# Editing an antibody against a Hydrotalea sulfurtransferase

The surface covered by this antibody Fv spanned helices, loops and a stretch of strand, mixing aromatic side chains with polar and charged ones. It belonged to a rhodanese-related sulfurtransferase from Hydrotalea, possibly just one domain of that protein. Every structure and binding effect described here was computed, not measured.

Target sequence: MNFAERDFVSKRFISGQQPVQHYLKDFFRNGAIIIDIRPNDAYHQEHIKGTTNIPLEKLKLAIPALKQINRVYILVCETGASSSIAVNMLRNEGIEAYNGGCWKQISEIVLN

Starting Fv: VH: QVQLQESGPGLVAPSQSLSITCTVSGFSLTIFEVNWVRQPPGKGLEWLGMINGNGVTRYNSALKSRLSISKDNSKSQVFLKMNSLHTDDTARYYCARQFFGTLDYWGQGTTVTVSS VL: DIVLTQSPASLSASVGETVTITCRASGNIGNNLAWYQQKQGKSPQLLVYYASKLEDGVPSRFSGSGSGTQYSLKINSLQPDDFGSYYCQHKGNKITFGGGTKLEIK

In silico complex, binder last:
Amino acid sequence: MNFAERDFVSKRFISGQQPVQHYLKDFFRNGAIIIDIRPNDAYHQEHIKGTTNIPLEKLKLAIPALKQINRVYILVCETGASSSIAVNMLRNEGIEAYNGGCWKQISEIVLN
Amino acid sequence: QVQLQESGPGLVAPSQSLSITCTVSGFSLTIFEVNWVRQPPGKGLEWLGMINGNGVTRYNSALKSRLSISKDNSKSQVFLKMNSLHTDDTARYYCARQFFGTLDYWGQGTTVTVSS
Amino acid sequence: DIVLTQSPASLSASVGETVTITCRASGNIGNNLAWYQQKQGKSPQLLVYYASKLEDGVPSRFSGSGSGTQYSLKINSLQPDDFGSYYCQHKGNKITFGGGTKLEIK
């Protein structure tokens, strides 16, 4: 699926309820922190500058620090599947978090 | 348009239970958290609890034993139940959407009077 | 848990005056502080979030400021529509409100 087709599909979900992608730009502008949950070596090879890397297997250990920081978090991963798990983990702890999906696509939503 | 609307019983006797329904539109309950807040006549705002997109709840510690919050995502409804009512529970009850740690949209509120 | 102390509890002022309402937190809240206006008989309305950012549609004569444990809401050139109650609010694990400030016409 090319980028234009994914944009078209995303727009189909705005009939009375806005998809989370609609809000990601505003969250980022208001100081939300993007957490990339990919393994450290994948993050080191290529990532969005200014994001924070916390691999999924270490995320639970980071929760006390994330609560102390007390920000809104956007979780991204390779395909979007693992970031859904990460969001649930944070929300179970009372942390405001949203699924940013694939890390490559988040830069186009946030920077544009 | 984002909207929230509370519907409750109006008058309730002491020792009975309170049930209020918050009907929402313009946003998804699977994404956004909803909070309950009450305001006794002439007094300030008191947070009661919340339910997030995943169904996780948290409650005001002083009221926790008497409160239950639940939702039905398919009906766009959030429910507040409070047991063992006292006259002190007389208040205007609001539901509100959370955005970025704040409550950006509020319902109009519903007044509940607890009286014998 | 964070406690928010609002002052003053009530305030009388005239149209055209400038007023300042304060909110003190019991610990550092990292600018996670909101301000609400509530007119008599109406629901609260968000004015300011993240200490200093105005909600869409709020007149620029409202401004929020502060950091750490000390925060303020300033209302320049009071209008008749500005009288009512004002609340500060913080979110950690739970939501906390200040006790409120009632702003009355002198």

H: and L: mark the antibody's heavy and light chains, and unprefixed residues are the target's. Numbering runs sequentially along each chain. Each variant was built on, and compared with, the best design so far, called the working design.

At the start, H:F100 in CDR-H3 lay against F27, N30, G31, A32 and V72, while H:Q98 and the backbones of H:F100 and H:G101 hydrogen-bonded to E96. CDR-H2 met R91 and N92, and the light chain reached N30 and N70.

## H:E33P/H:G101S

According to the structural model, H:E33P/H:G101S greatly decreased binding. H:E33 in CDR-H1 had made no steady contact, whereas H:G101 had bonded to E96. The variant could not be placed reliably on the target. Proline and the loss of glycine both restrict a backbone, so either might have distorted a loop.

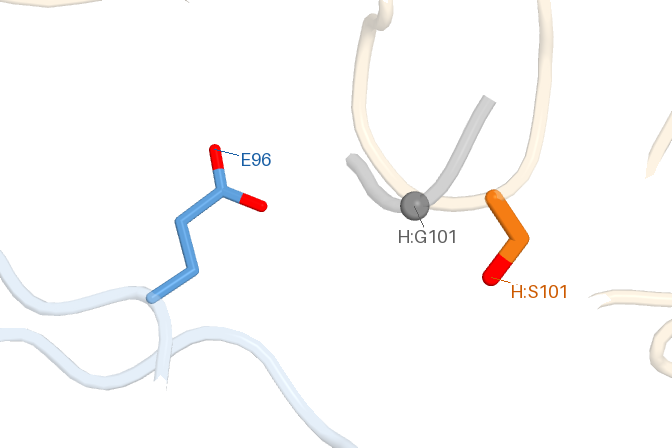
H:G101S beside E96, with the old side chain gray, the new one orange and target residues blue. Dashes in these pictures mark polar contacts in a single prediction; the text counts only contacts that most of the models share.

## H:N54R

For H:N54R, the predicted outcome was a large loss of affinity. This CDR-H2 asparagine had rested against R91, and with arginine no dependable binding arrangement emerged. A longer, positive side chain beside R91 plausibly brought crowding and repulsion.

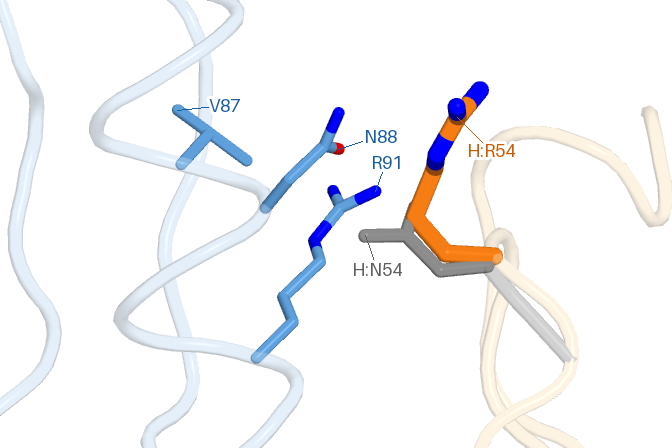
H:N54R laid onto the earlier pose, near V87, N88 and R91.

## H:I31Q/H:F32L

The H:I31Q/H:F32L variant was predicted to bind better than the working design, and replaced it. In CDR-H1, H:I31 had packed against Y98, which H:F32 only grazed. After a shift in pose, H:L32 took over that packing and H:Q31 made a backbone hydrogen bond to R91. New hydrogen bonds also joined H:F100 to Y98 and L:Y49 to D26. Flexible leucine may have fitted more closely, though neither edit was tested alone.

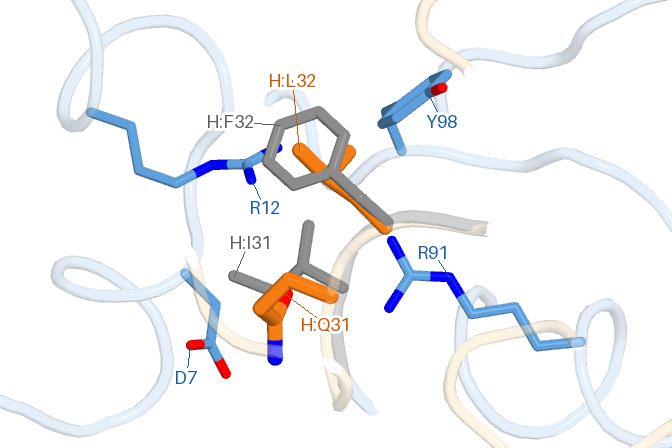
H:I31Q/H:F32L near R91 and Y98, with the old binder laid onto the new pose.

## L:Y50R/L:D56F

In silico, L:Y50R/L:D56F lowered affinity sharply. In CDR-L2, arginine kept the contacts L:Y50 had made with N30 but lost G31, and L:56 had no steady contact either way. Packing of H:Q98 on E96 and L:Y49 on D26 also disappeared. A flat ring may suit this backbone surface better than a mobile charge.

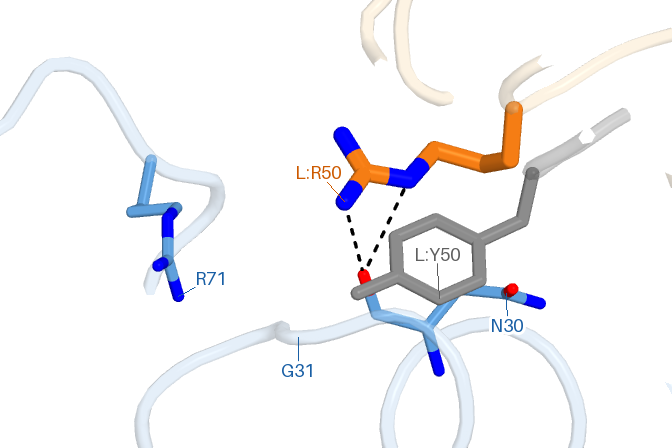
L:Y50R with N30, G31 and R71.

## H:F100W/H:D104V

Our model estimated that H:F100W/H:D104V strongly diminished binding. Tryptophan still met F27, A32 and V72 but lost the phenylalanine's contacts with I74 and Y98. The pose moved, and H:Q98 let go of E96. The larger ring may have been too bulky, although H:D104V, without steady target contact, could have disturbed the base of CDR-H3.

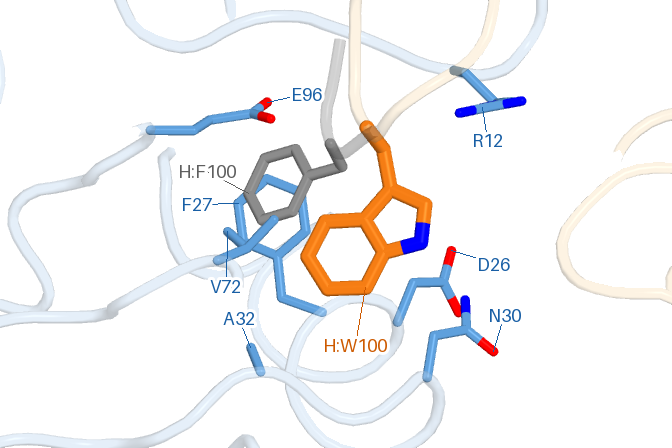
H:F100W among F27, A32, V72 and E96.

## H:Q31I/H:F99Y

According to the model, H:Q31I/H:F99Y increased binding, and both edits were carried forward. In a shifted pose, the restored H:I31 kept the backbone bond to R91 and packed against P19, V20, Y23 and Y98. H:F99 in CDR-H3 had touched Y23 and Y98; tyrosine lay against Y23, D26 and F27 and hydrogen-bonded to D26. Added nonpolar contact and a hydroxyl suited to a carboxylate could both have helped.

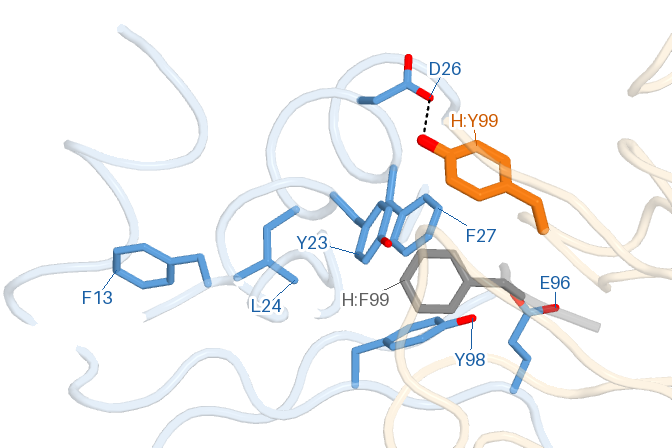
H:F99Y with Y23, D26, F27 and Y98.

## H:G26L/H:Y99F

The prediction for H:G26L/H:Y99F was a steep loss of affinity. H:L26 in CDR-H1 formed a main-chain hydrogen bond with G16, a loop the glycine had merely brushed. H:F99, however, lost Y23 and D26, meeting only K11 and F27 as the pose shifted. This suggested the hydroxyl mattered, though replacing glycine may also have strained CDR-H1.

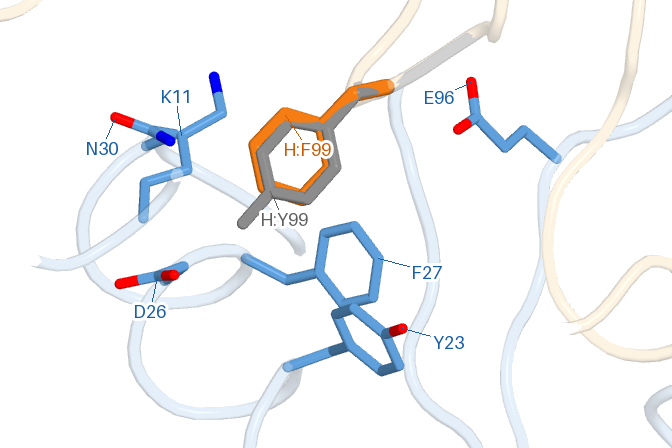
H:Y99F near K11, Y23, D26 and F27, with the old binder laid onto the new pose.

## H:Y99M/L:N93Q

Against the target, H:Y99M/L:N93Q performed worse than the working design in the prediction. Methionine kept only F27 among the tyrosine's partners, and in the altered pose H:I31 left P19 and V20. L:93 in CDR-L3 remained marginal to K67, E93 and G94. The missing ring and D26 bond were the likelier cause.

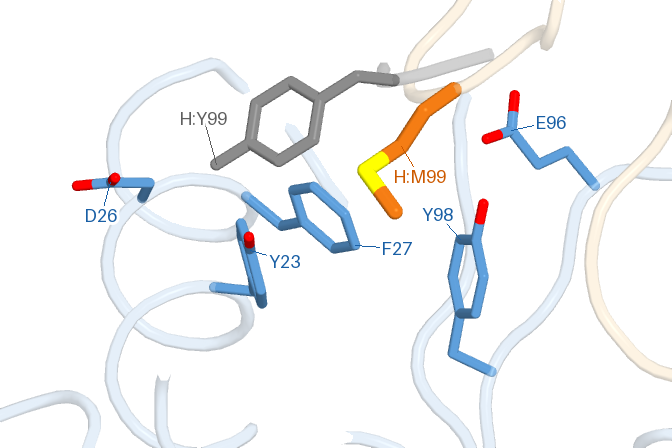
H:Y99M with Y23, D26 and F27.

## H:F27Y/H:S28I

In silico, H:F27Y/H:S28I cut affinity severely. In CDR-H1, H:F27 had only skimmed Q17 and Y23, while H:S28 had packed against Q17. The variant had no trustworthy pose, leaving no new contacts to explain the result.

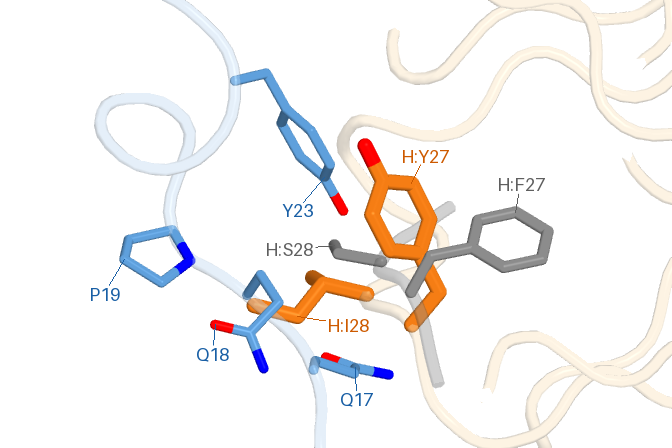
H:F27Y/H:S28I laid onto the earlier pose, near Q17, P19 and Y23.

## H:F27I/H:T30R

Our model estimated that H:F27I/H:T30R greatly weakened binding. Both original residues had been peripheral, with H:T30 just reaching R91, yet the complex could not be modelled confidently. Arginine might have repelled R91, or losing the ring might have reshaped CDR-H1.

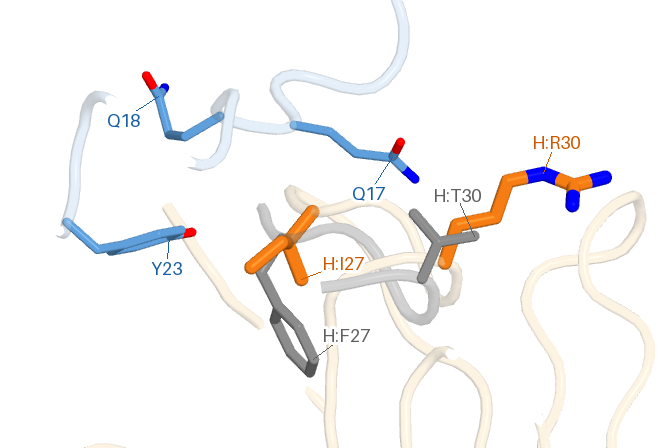
H:F27I/H:T30R laid onto the earlier pose, near Q17, Q18 and Y23.

## H:F27N/H:V56L

According to the structural model, H:F27N/H:V56L decreased binding heavily. H:V56 in CDR-H2 had packed against N92, and again no convincing pose remained. Every replacement of H:F27 had ended this way, suggesting that it supported its loop from within, though each came with a second edit.

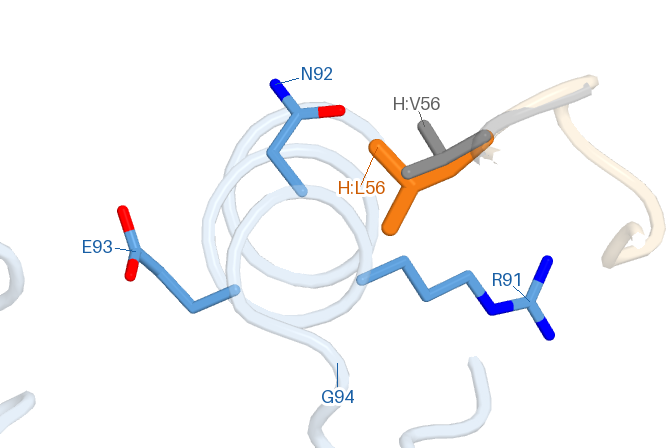
H:V56L laid onto the earlier pose, near R91, N92 and E93.

## L:N32D

For L:N32D, the predicted outcome was a loss of affinity. This CDR-L1 residue went from scarcely touching N70 to hydrogen-bonding with it, and L:E55 gained a salt bridge with K11. Meanwhile H:S28 and H:S76 lost Q17. The contacts gave no clear explanation, but partly burying a charge can cost more than a hydrogen bond repays.

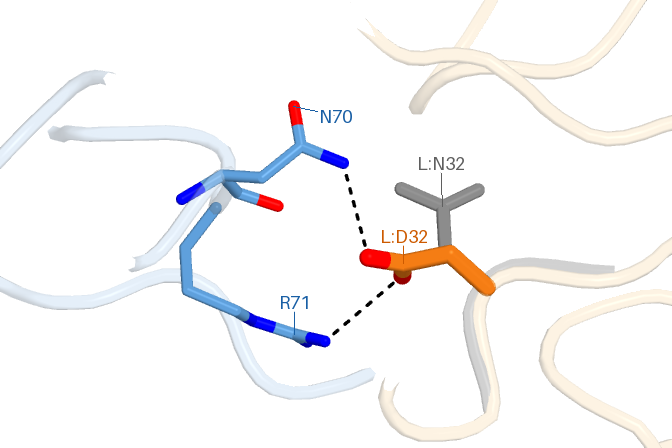
L:N32D near N70 and R71, with the old binder laid onto the new pose.

## H:I31R

The H:I31R variant was predicted to bind less well than the working design. Arginine kept the backbone bond to R91 and formed a salt bridge with D7, but gave up P19, V20, Y23 and Y98. The pose shifted, and H:L32 also left Y23. The ion pair apparently did not compensate for the lost nonpolar packing.

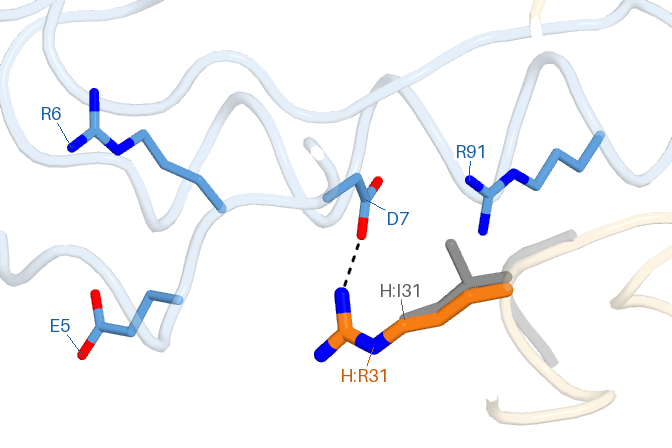
H:I31R near D7 and R91, with the old binder laid onto the new pose.

## H:E33K/H:F100A

In silico, H:E33K/H:F100A lowered affinity drastically. Lysine formed a salt bridge with E96, which H:E33 had hardly touched. Alanine retained only F27 from the phenylalanine's broad contact, and the backbone bonds from H:100 and H:G101 to E96 vanished. Removing the ring probably outweighed anything lysine offered.

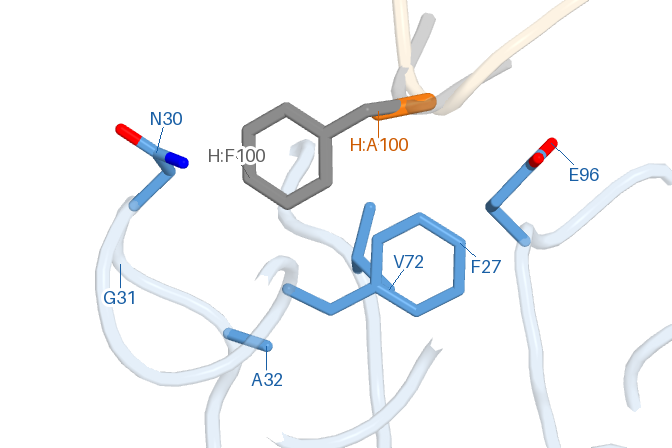
H:F100A with F27, N30, A32, V72 and E96.

## H:S28L

Our model estimated that H:S28L diminished binding by a wide margin. Unlike serine, leucine made no steady contact with Q17. H:S76 also lost Q17 and H:I31 lost P19, while L:E55 paired with K11. These peripheral changes hardly explained so large a drop; CDR-H1 may prefer a small polar residue here.

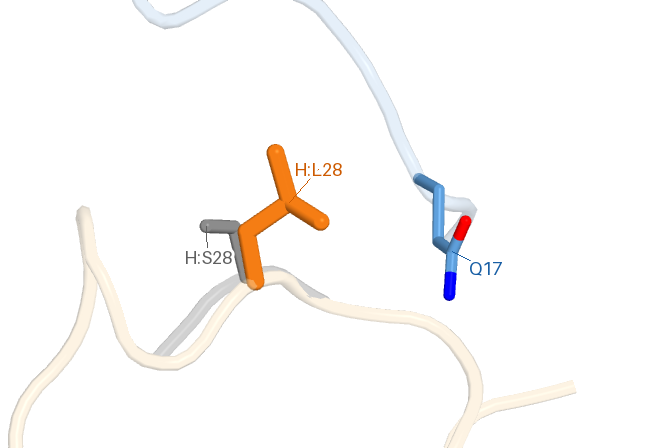
H:S28L near Q17, with the old binder laid onto the new pose.

## H:E33F

According to the structural model, H:E33F increased binding, and it was kept. The glutamate had sat at the edge of the likewise negative E96, whereas phenylalanine packed against R91, E96 and Y98. H:Q98 regained its packing on E96, although H:I31 lost P19 and Y98, and H:S28 lost Q17. The ring probably filled space while removing an unfavorable charge.

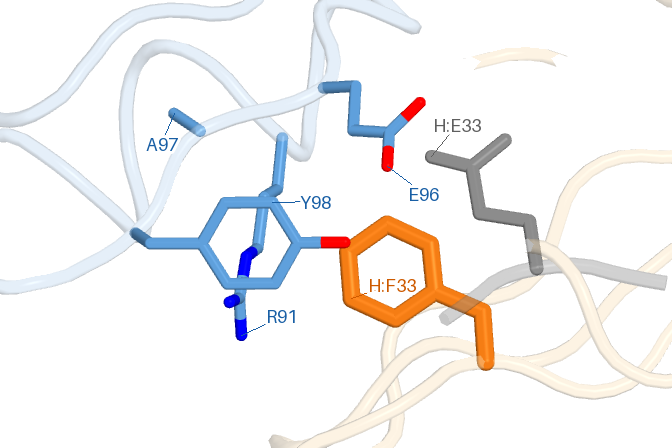
H:E33F with R91, E96, A97 and Y98.

## The final design

The best design overall carried H:F32L/H:E33F/H:F99Y, with H:I31 back to its original identity. It was predicted to bind far better than the start, through a confidently modelled interface.

Final Fv: VH: QVQLQESGPGLVAPSQSLSITCTVSGFSLTILFVNWVRQPPGKGLEWLGMINGNGVTRYNSALKSRLSISKDNSKSQVFLKMNSLHTDDTARYYCARQYFGTLDYWGQGTTVTVSS VL: DIVLTQSPASLSASVGETVTITCRASGNIGNNLAWYQQKQGKSPQLLVYYASKLEDGVPSRFSGSGSGTQYSLKINSLQPDDFGSYYCQHKGNKITFGGGTKLEIK

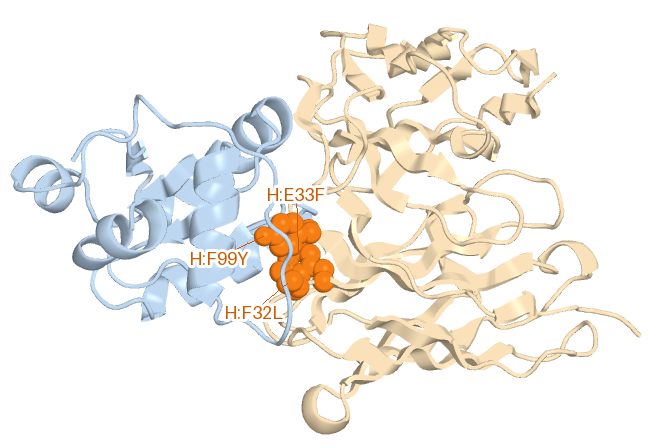
The final complex, with the target pale blue, the binder pale orange and side chains that differ from the start as orange spheres.

## What this target wants from a binder

The predictions favored three aromatic side chains at the center: phenylalanine at H:33 against R91, E96 and Y98; tyrosine at H:99 along Y23 and F27, bonding to D26; and phenylalanine at H:100 against F27, N30, A32 and V72. Beside them, aliphatic H:I31 and H:L32 covered V20 and Y23. Only the gain from H:F33 was shown by a single edit.

Polar contacts surrounded this core. H:Q98 and the CDR-H3 backbone held E96, H:N54 bonded to N88 and R91, L:Y49 and L:Y50 bonded to N30 and R71, and H:D104 and L:E55 paired with K11.

The predictions argued against arginine at H:31 or H:54, aspartate at L:32 and leucine at H:28. Less directly, since the edits were paired, they discouraged resizing H:F100 or replacing H:F27, H:Y99, L:Y50 or the glycines H:G26 and H:G101. Above all, they favored preserving close packing over trading it for a new salt bridge or hydrogen bond.